Designing an antibody against a DUF4352 domain

How can an antibody grip a surface that mixes acidic side chains with aromatic rings? Burying a charge costs energy unless a partner replaces its water, while rings favor nonpolar company. This site, on a DUF4352 domain-containing protein from Nocardioides, presents both demands across its loops and strands.

Target sequence: MRVQVDPPEQFTPSSWIERRPGAPMRLRVSVRNGTEEEWNPSQLHLRLASGFAPTEQIFDYEQDVIARPEDRVPAGGSVSFYVGYWVPDAERLSLEVDPGRGYQTTVVATGRQ

Starting antibody variable domains: VH: EVQLQQSGAELVRPGASVKLSCTASGFTSRYQIIHWVKQRPEQGLEWIGRILIRFGKTEYDPSFQGKATITADTSSNTAYLELSSLTSEDTAVYYCTRKKQFEPPVMAYWGQGTSVTVSS VL: DIQMTQSPASLSASVGETVTITCRASGNINNKLAWYQQKQGKSPQLLVYNANNLADGVPSRFSGSGSGTQYSLKINSLQPEDFGSYYCQHYDPTKSWTFGGGTKLEVK

The predicted pose of the binder on its target:
Amino acid sequence: MRVQVDPPEQFTPSSWIERRPGAPMRLRVSVRNGTEEEWNPSQLHLRLASGFAPTEQIFDYEQDVIARPEDRVPAGGSVSFYVGYWVPDAERLSLEVDPGRGYQTTVVATGRQ
Amino acid sequence: EVQLQQSGAELVRPGASVKLSCTASGFTSRYQIIHWVKQRPEQGLEWIGRILIRFGKTEYDPSFQGKATITADTSSNTAYLELSSLTSEDTAVYYCTRKKQFEPPVMAYWGQGTSVTVSS
Amino acid sequence: DIQMTQSPASLSASVGETVTITCRASGNINNKLAWYQQKQGKSPQLLVYNANNLADGVPSRFSGSGSGTQYSLKINSLQPEDFGSYYCQHYDPTKSWTFGGGTKLEVK
């Protein structure tokens, strides 16, 4: 499994989203299934930390910000999606990506200077 | 390739109801938001409302409250527009639309339209 | 709610001319404005989003501009395929999904 995380970007949450402290940020995540078997993204877990602080996740389907992709990814296939969080400090971010089912967890350092 | 396929033309009597469908293909996301838009003959575009297919959550323009009912079937990725108590004012083409992934929520994809004719 | 006032309602022009269609919002819409083209008997098609970004495949003779409450669509060197109707739209999920009244562009 190979994971790519694009630099975070601020976005405007839709009217359905209750505002929380911090800046609304989304990150585009791409996962390539380099294994010989189909991957079920229902096992995917993501967690963003702002420095050492936890962040609250945003689900904003108007802005393509979701919990996880829902379609199974065939061997050799890829998927790309946004995840979103209320971020108190965008300078130092750490995204933990756990594809599940015994795959290794990837931690990606990202953020603004 | 993304397509929005709408149901066929309807000829209906005043006072009846009609239910139109819009099926999205080329994507498999259950987080789709489908908008419905009305266009009367020789007139402009009117937003009716929208539905988030996965959760059935709807929003309507106030002028269509009580006239229009939007529903969805998540398993078939289909949105429905039901129009009740039809009058000549309901004679129009009805479009479904949606945005492109990773782009602002503009109406990038349009169905072919469904013509509804209400005749006395 | 935001109201969109589009002008002119109709416009006659010849091939090769430059035309401008305007759209005024009742309040600041922060460039959350799209332009659509609709040819006779066809579905509308997206031309411009975010006030000044051309959608994929749209010819460069189209351009959008404006800010705040005042927005314009300009068509340079009008071509035969450009005749039809044009609509602006405010698209803000927090406020409204309002279309302008439309502009019918006819051959002179």

Residues are numbered sequentially along each chain, not by an antibody numbering scheme. All structures and binding changes here are computed predictions, not experimental observations.

At the start, heavy-chain R30 and R54 form salt bridges with target E70, while heavy-chain R50 pairs with target E62 and heavy-chain K99 with target D64. Each trial is compared with the working design, the best so far.

1. What does heavy-chain F102M+P105L do together with light-chain T94S? Predicted affinity rises. In CDR-H3, M102 keeps the backbone hydrogen bond to target D64 and stays against target F81 and Y82, trading contact with R28 and S80 for packing on D64. Heavy-chain L105 reaches beyond target E62 to Q63, while light-chain S94 only grazes the loop where threonine rested. No single substitution can be credited here, and all three enter the working design.

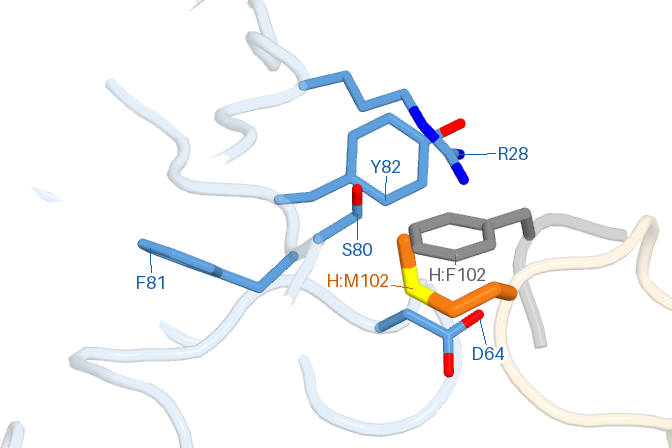
Heavy-chain F102M near target R28, D64, S80, F81 and Y82, with the old side chain gray, the new one orange and target residues blue. Only one of the repeated predictions is pictured each time, with dashes for its possible hydrogen bonds; the text follows the consensus of the predictions, so the two can differ.

2. What about heavy-chain E59R, in CDR-H2? It ranks far worse. The glutamate hydrogen-bonds to target S15, whereas the arginine variant cannot be placed reliably. A positive charge may seem suited to an acidic site, but this position may need a hydrogen-bond acceptor.

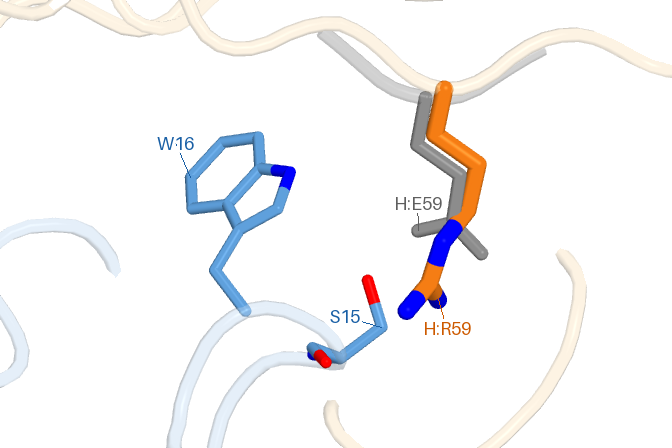
Heavy-chain E59R, overlaid on the earlier design's pose, near target S15 and W16.

3. How does heavy-chain S29T+Y31R+L52N fare? Predicted affinity falls sharply. T29 lacks serine's hydrogen bond to target E70, and R31 keeps tyrosine's contact with target Y61 but loses E70. N52 gives up leucine's packing against target W16, perhaps because a small amide covers the ring poorly. Any of these losses could contribute.

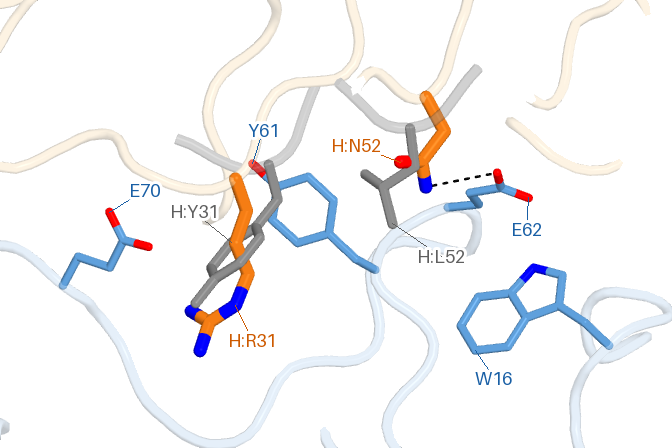
Heavy-chain Y31R and L52N near target W16, Y61, E62 and E70.

4. What happens with heavy-chain T58I? It is expected to help, and joins the working design. Local contacts do not explain why: threonine's backbone hydrogen-bonds to target W16, while isoleucine makes no lasting contact. Elsewhere, heavy-chain R30 gains a salt bridge to target D71, and heavy-chain Y31 regains packing on target I66 and a hydrogen bond to E70, though heavy-chain S29 and R50 lose hydrogen bonds. The benefit may be indirect.

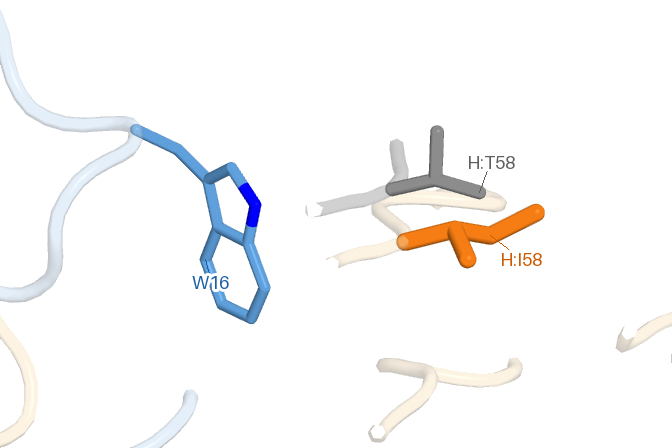
Heavy-chain T58I near target W16.

5. What is the effect of heavy-chain M102E? The design ranks far worse, with no dependable binding pose. Methionine in the working design lies against target R28, D64, S80, F81 and Y82. Glutamate could in principle pair with R28, but probably pays heavily for losing water beside aromatic rings and another acid.

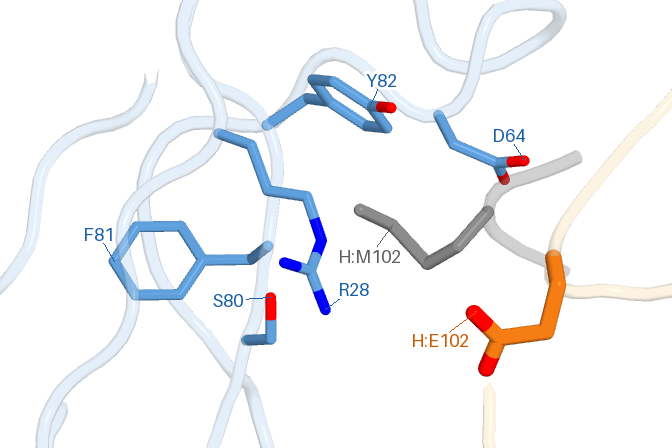
Heavy-chain M102E near target R28, D64, S80, F81 and Y82.

6. And heavy-chain M102N? Predicted affinity again drops steeply, and the pose is uncertain. Asparagine is neutral, so charge alone cannot explain both results. The likelier common cause is lost nonpolar contact with target F81 and Y82.

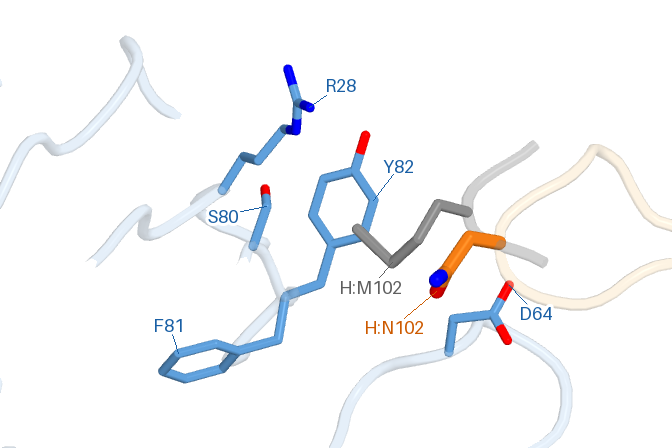
Heavy-chain M102N near target R28, D64, S80, F81 and Y82.

7. What comes of heavy-chain L105P, which restores the starting residue? It ranks worse. Proline still meets target E62 but misses Q63, and heavy-chain M102 loses touch with target R28. Contacts gained elsewhere do not compensate. This isolates a preference for leucine, plausibly for its reach, and suggests it contributed in trial 1.

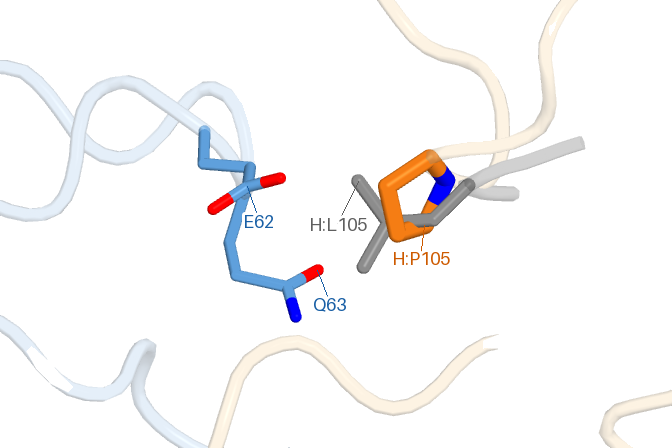
Heavy-chain L105P near target E62 and Q63.

8. How does heavy-chain L105E compare? It is expected to hurt badly, and yields no trustworthy pose. Leucine sits against target E62 and Q63, so glutamate would probably put like charges side by side.

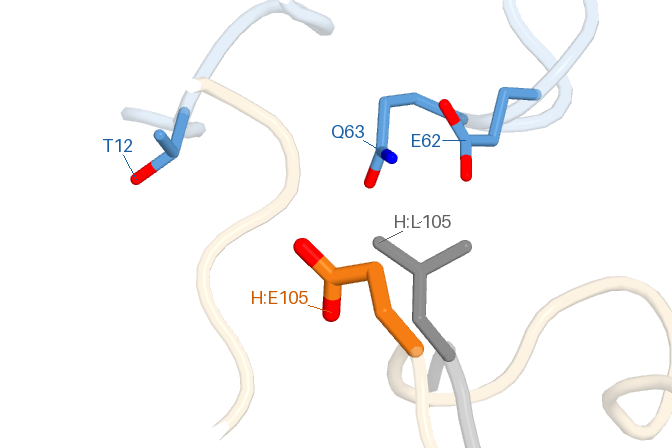
Heavy-chain L105E near target T12, E62 and Q63.

9. What does heavy-chain R30Q+L52I+E103D do? Predicted affinity falls a long way, and placement becomes uncertain. Glutamine cannot reproduce arginine's salt bridges to target E70 and D71, and isoleucine reshapes a side chain resting on target W16 and Y61. Heavy-chain E103 only brushes target D64. The lost charge is a plausible cause, but is not tested alone.

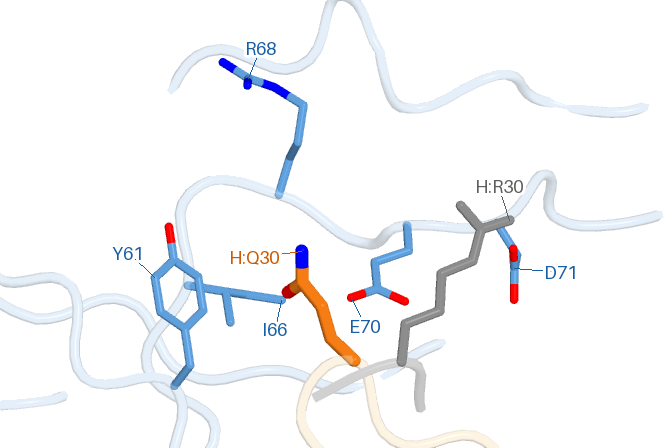
Heavy-chain R30Q, overlaid on the earlier design's pose, near target Y61, I66, R68, E70 and D71.

10. What about heavy-chain L105Y? It ranks far worse, without a convincing pose. Tyrosine offers a hydroxyl to target E62 and Q63, but its rigid ring may be too bulky for the space leucine occupies.

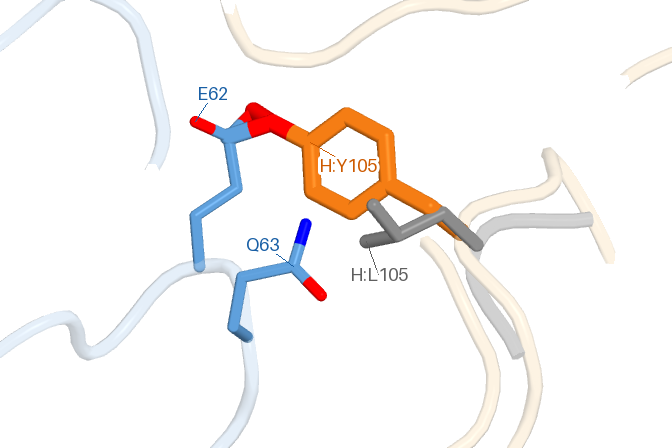
Heavy-chain L105Y near target E62 and Q63.

11. How does heavy-chain R30N+R50Y+L105W fare? A large loss of affinity is predicted, and the antibody has no clear placement. The replaced arginines form salt bridges with target E70, D71 and E62, while tryptophan adds bulk beside target Q63. These effects cannot be separated.

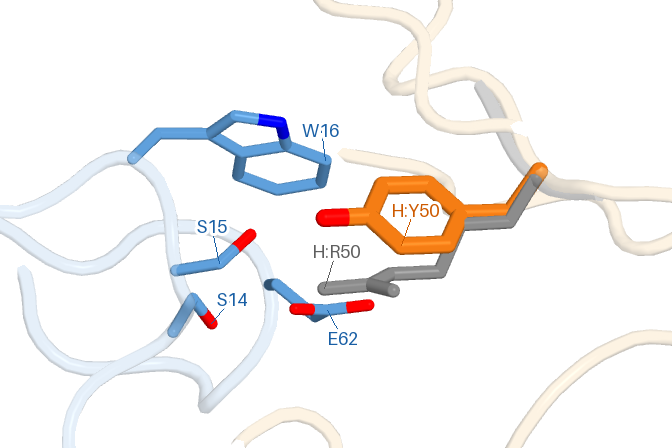
Heavy-chain R50Y, overlaid on the earlier design's pose, near target S14, S15, W16 and E62.

12. What follows from heavy-chain F55L+M102D with light-chain P93L? The combination is expected to hurt greatly, and its pose is unresolved. It removes the ring resting on target Y61 and the proline whose backbone bonds to target S15. The aspartate fits the pattern against polar residues at heavy-chain 102, so little can be concluded about the other substitutions.

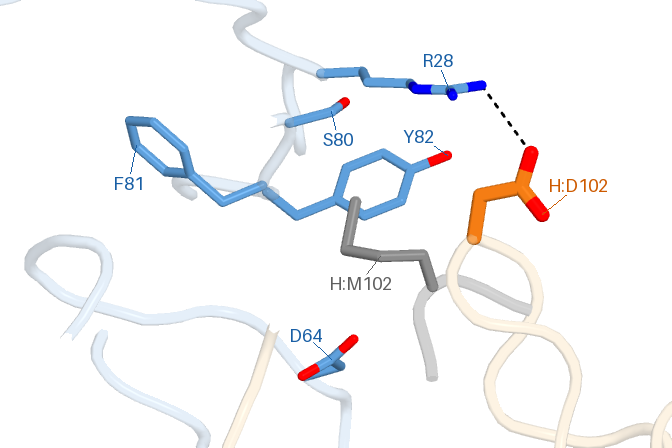
Heavy-chain M102D near target R28, D64, S80, F81 and Y82.

13. What does heavy-chain R50Y do alone? It ranks far worse, with no reliable pose. Arginine both lies against target W16 and forms a salt bridge with target E62. Tyrosine might cover the ring but cannot balance the charge. This substitution could by itself account for trial 11.

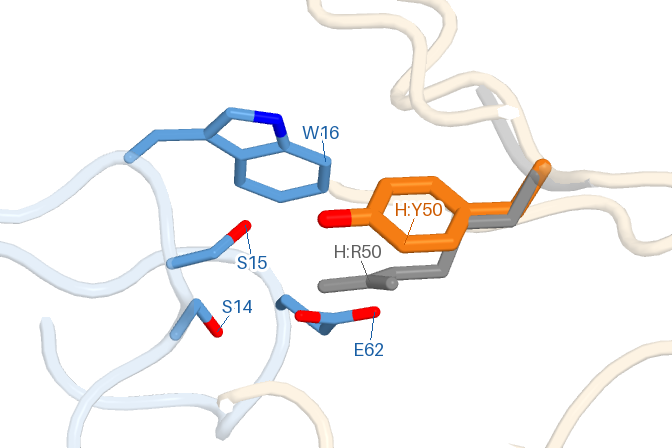
Heavy-chain R50Y, overlaid on the earlier design's pose, near target S14, S15, W16 and E62.

14. What happens when heavy-chain M102E accompanies light-chain P93Y+S94T? Predicted affinity falls steeply, and no firm pose emerges. The light-chain substitutions add bulk in CDR-L3, beside target T12 and S15. Since M102E alone already ranks far worse, their own effect remains unknown.

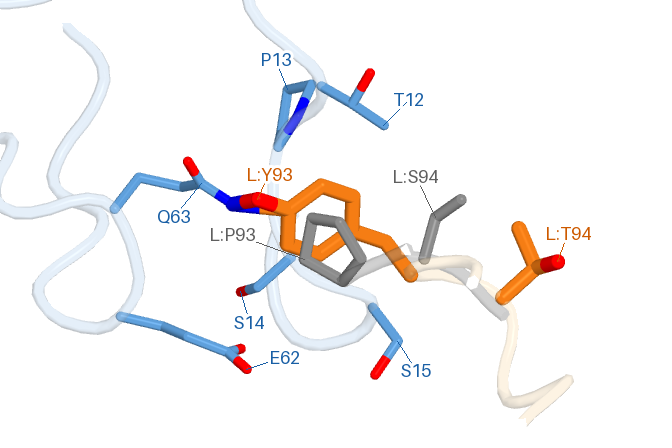
Light-chain P93Y and S94T near target T12, P13, S14, S15, E62 and Q63.

15. How does heavy-chain I33L+I58F+L105Y compare? It ranks far worse. L33 keeps isoleucine's contact with target E62 but loses W16, which F58 only skims. Y105 hydrogen-bonds to target E62, yet light-chain P93 loses its backbone bond to target S15. As in trial 10, the tyrosine may be too large, and a new hydrogen bond does not guarantee a better design.

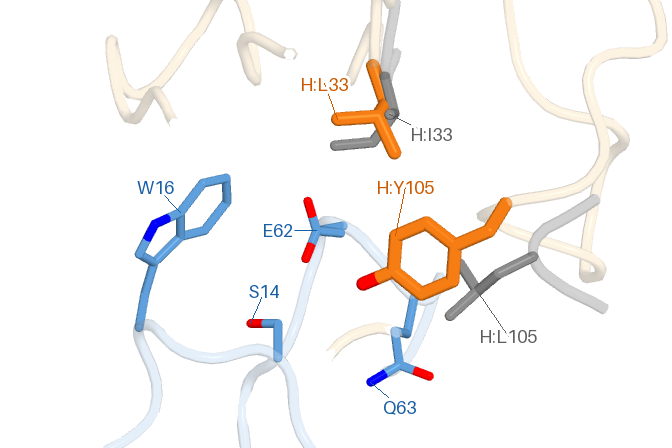
Heavy-chain L105Y and I33L near target S14, W16, E62 and Q63.

16. What about heavy-chain M102L? Predicted affinity is about level, and methionine stays. Leucine misses target R28 but retains the backbone bond to target D64 and packing against D64, S80, F81 and Y82. Nonpolar contact seems to matter more here than reaching R28.

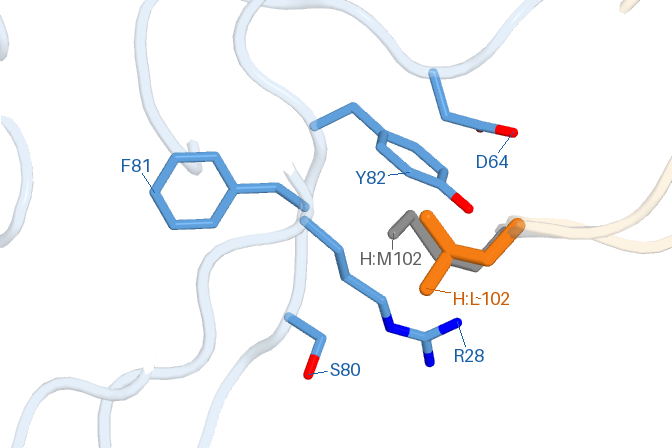
Heavy-chain M102L near target R28, D64, S80, F81 and Y82.

17. What is the effect of heavy-chain I33T, in CDR-H1? It is expected to help, and is kept. Isoleucine rests against target W16 and E62. Threonine gives up W16 but stays against E62 and hydrogen-bonds to it, probably satisfying the carboxylate better than a hydrocarbon can.

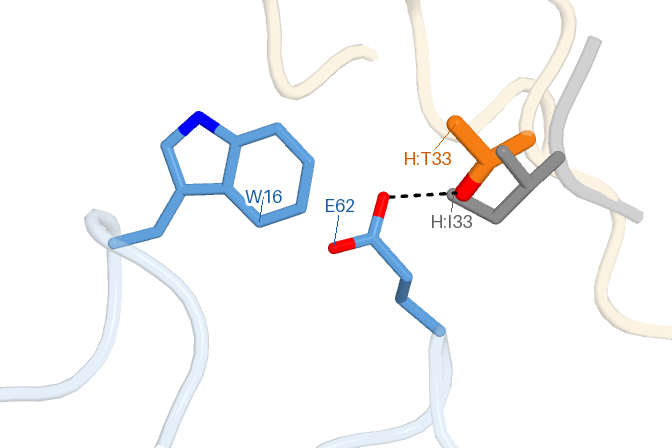
Heavy-chain I33T near target W16 and E62.

The best design overall carries heavy-chain I33T+T58I+F102M+P105L and light-chain T94S. It ranks far better than the start, though its predicted interface is only moderately confident.

Final sequences: VH: EVQLQQSGAELVRPGASVKLSCTASGFTSRYQTIHWVKQRPEQGLEWIGRILIRFGKIEYDPSFQGKATITADTSSNTAYLELSSLTSEDTAVYYCTRKKQMEPLVMAYWGQGTSVTVSS VL: DIQMTQSPASLSASVGETVTITCRASGNINNKLAWYQQKQGKSPQLLVYNANNLADGVPSRFSGSGSGTQYSLKINSLQPEDFGSYYCQHYDPSKSWTFGGGTKLEVK

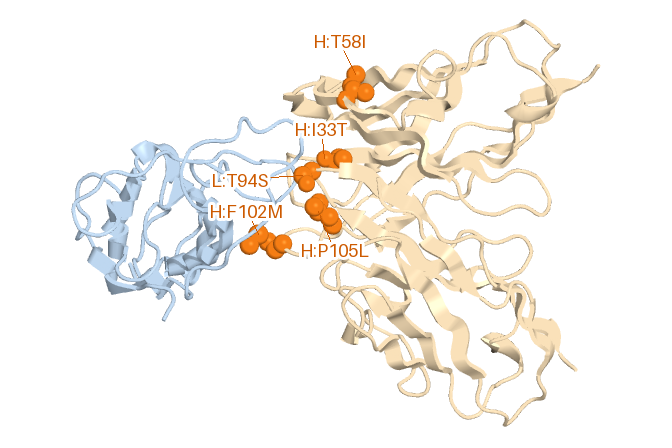
The whole final complex, with the target pale blue, the antibody pale orange and side chains that differ from the start as orange spheres.

What does this target want from a binder? The predictions favor complementary partners for its acids: arginine at heavy-chain 50 and a small hydroxyl-bearing residue at 33, both facing target E62. Heavy-chain R30, R54 and K99 supply the other salt bridges, though none is tested alone. Heavy-chain E59, facing target S15, is preferred to arginine, so adding positive charge is no general remedy.

The predictions also favor methionine or leucine at heavy-chain 102, against target F81 and Y82, and leucine at heavy-chain 105, beside target Q63. Isoleucine is preferred to threonine at heavy-chain 58 for less clear reasons. Heavy-chain Y31, L52 and F55 cover target Y61 and W16, and light-chain P93 holds target S15 through its backbone, but their individual worth is unresolved. The changes to avoid, by these predictions, are polar or acidic residues at heavy-chain 102, an acid, proline or a large ring at 105, and loss of the positive charge at 50.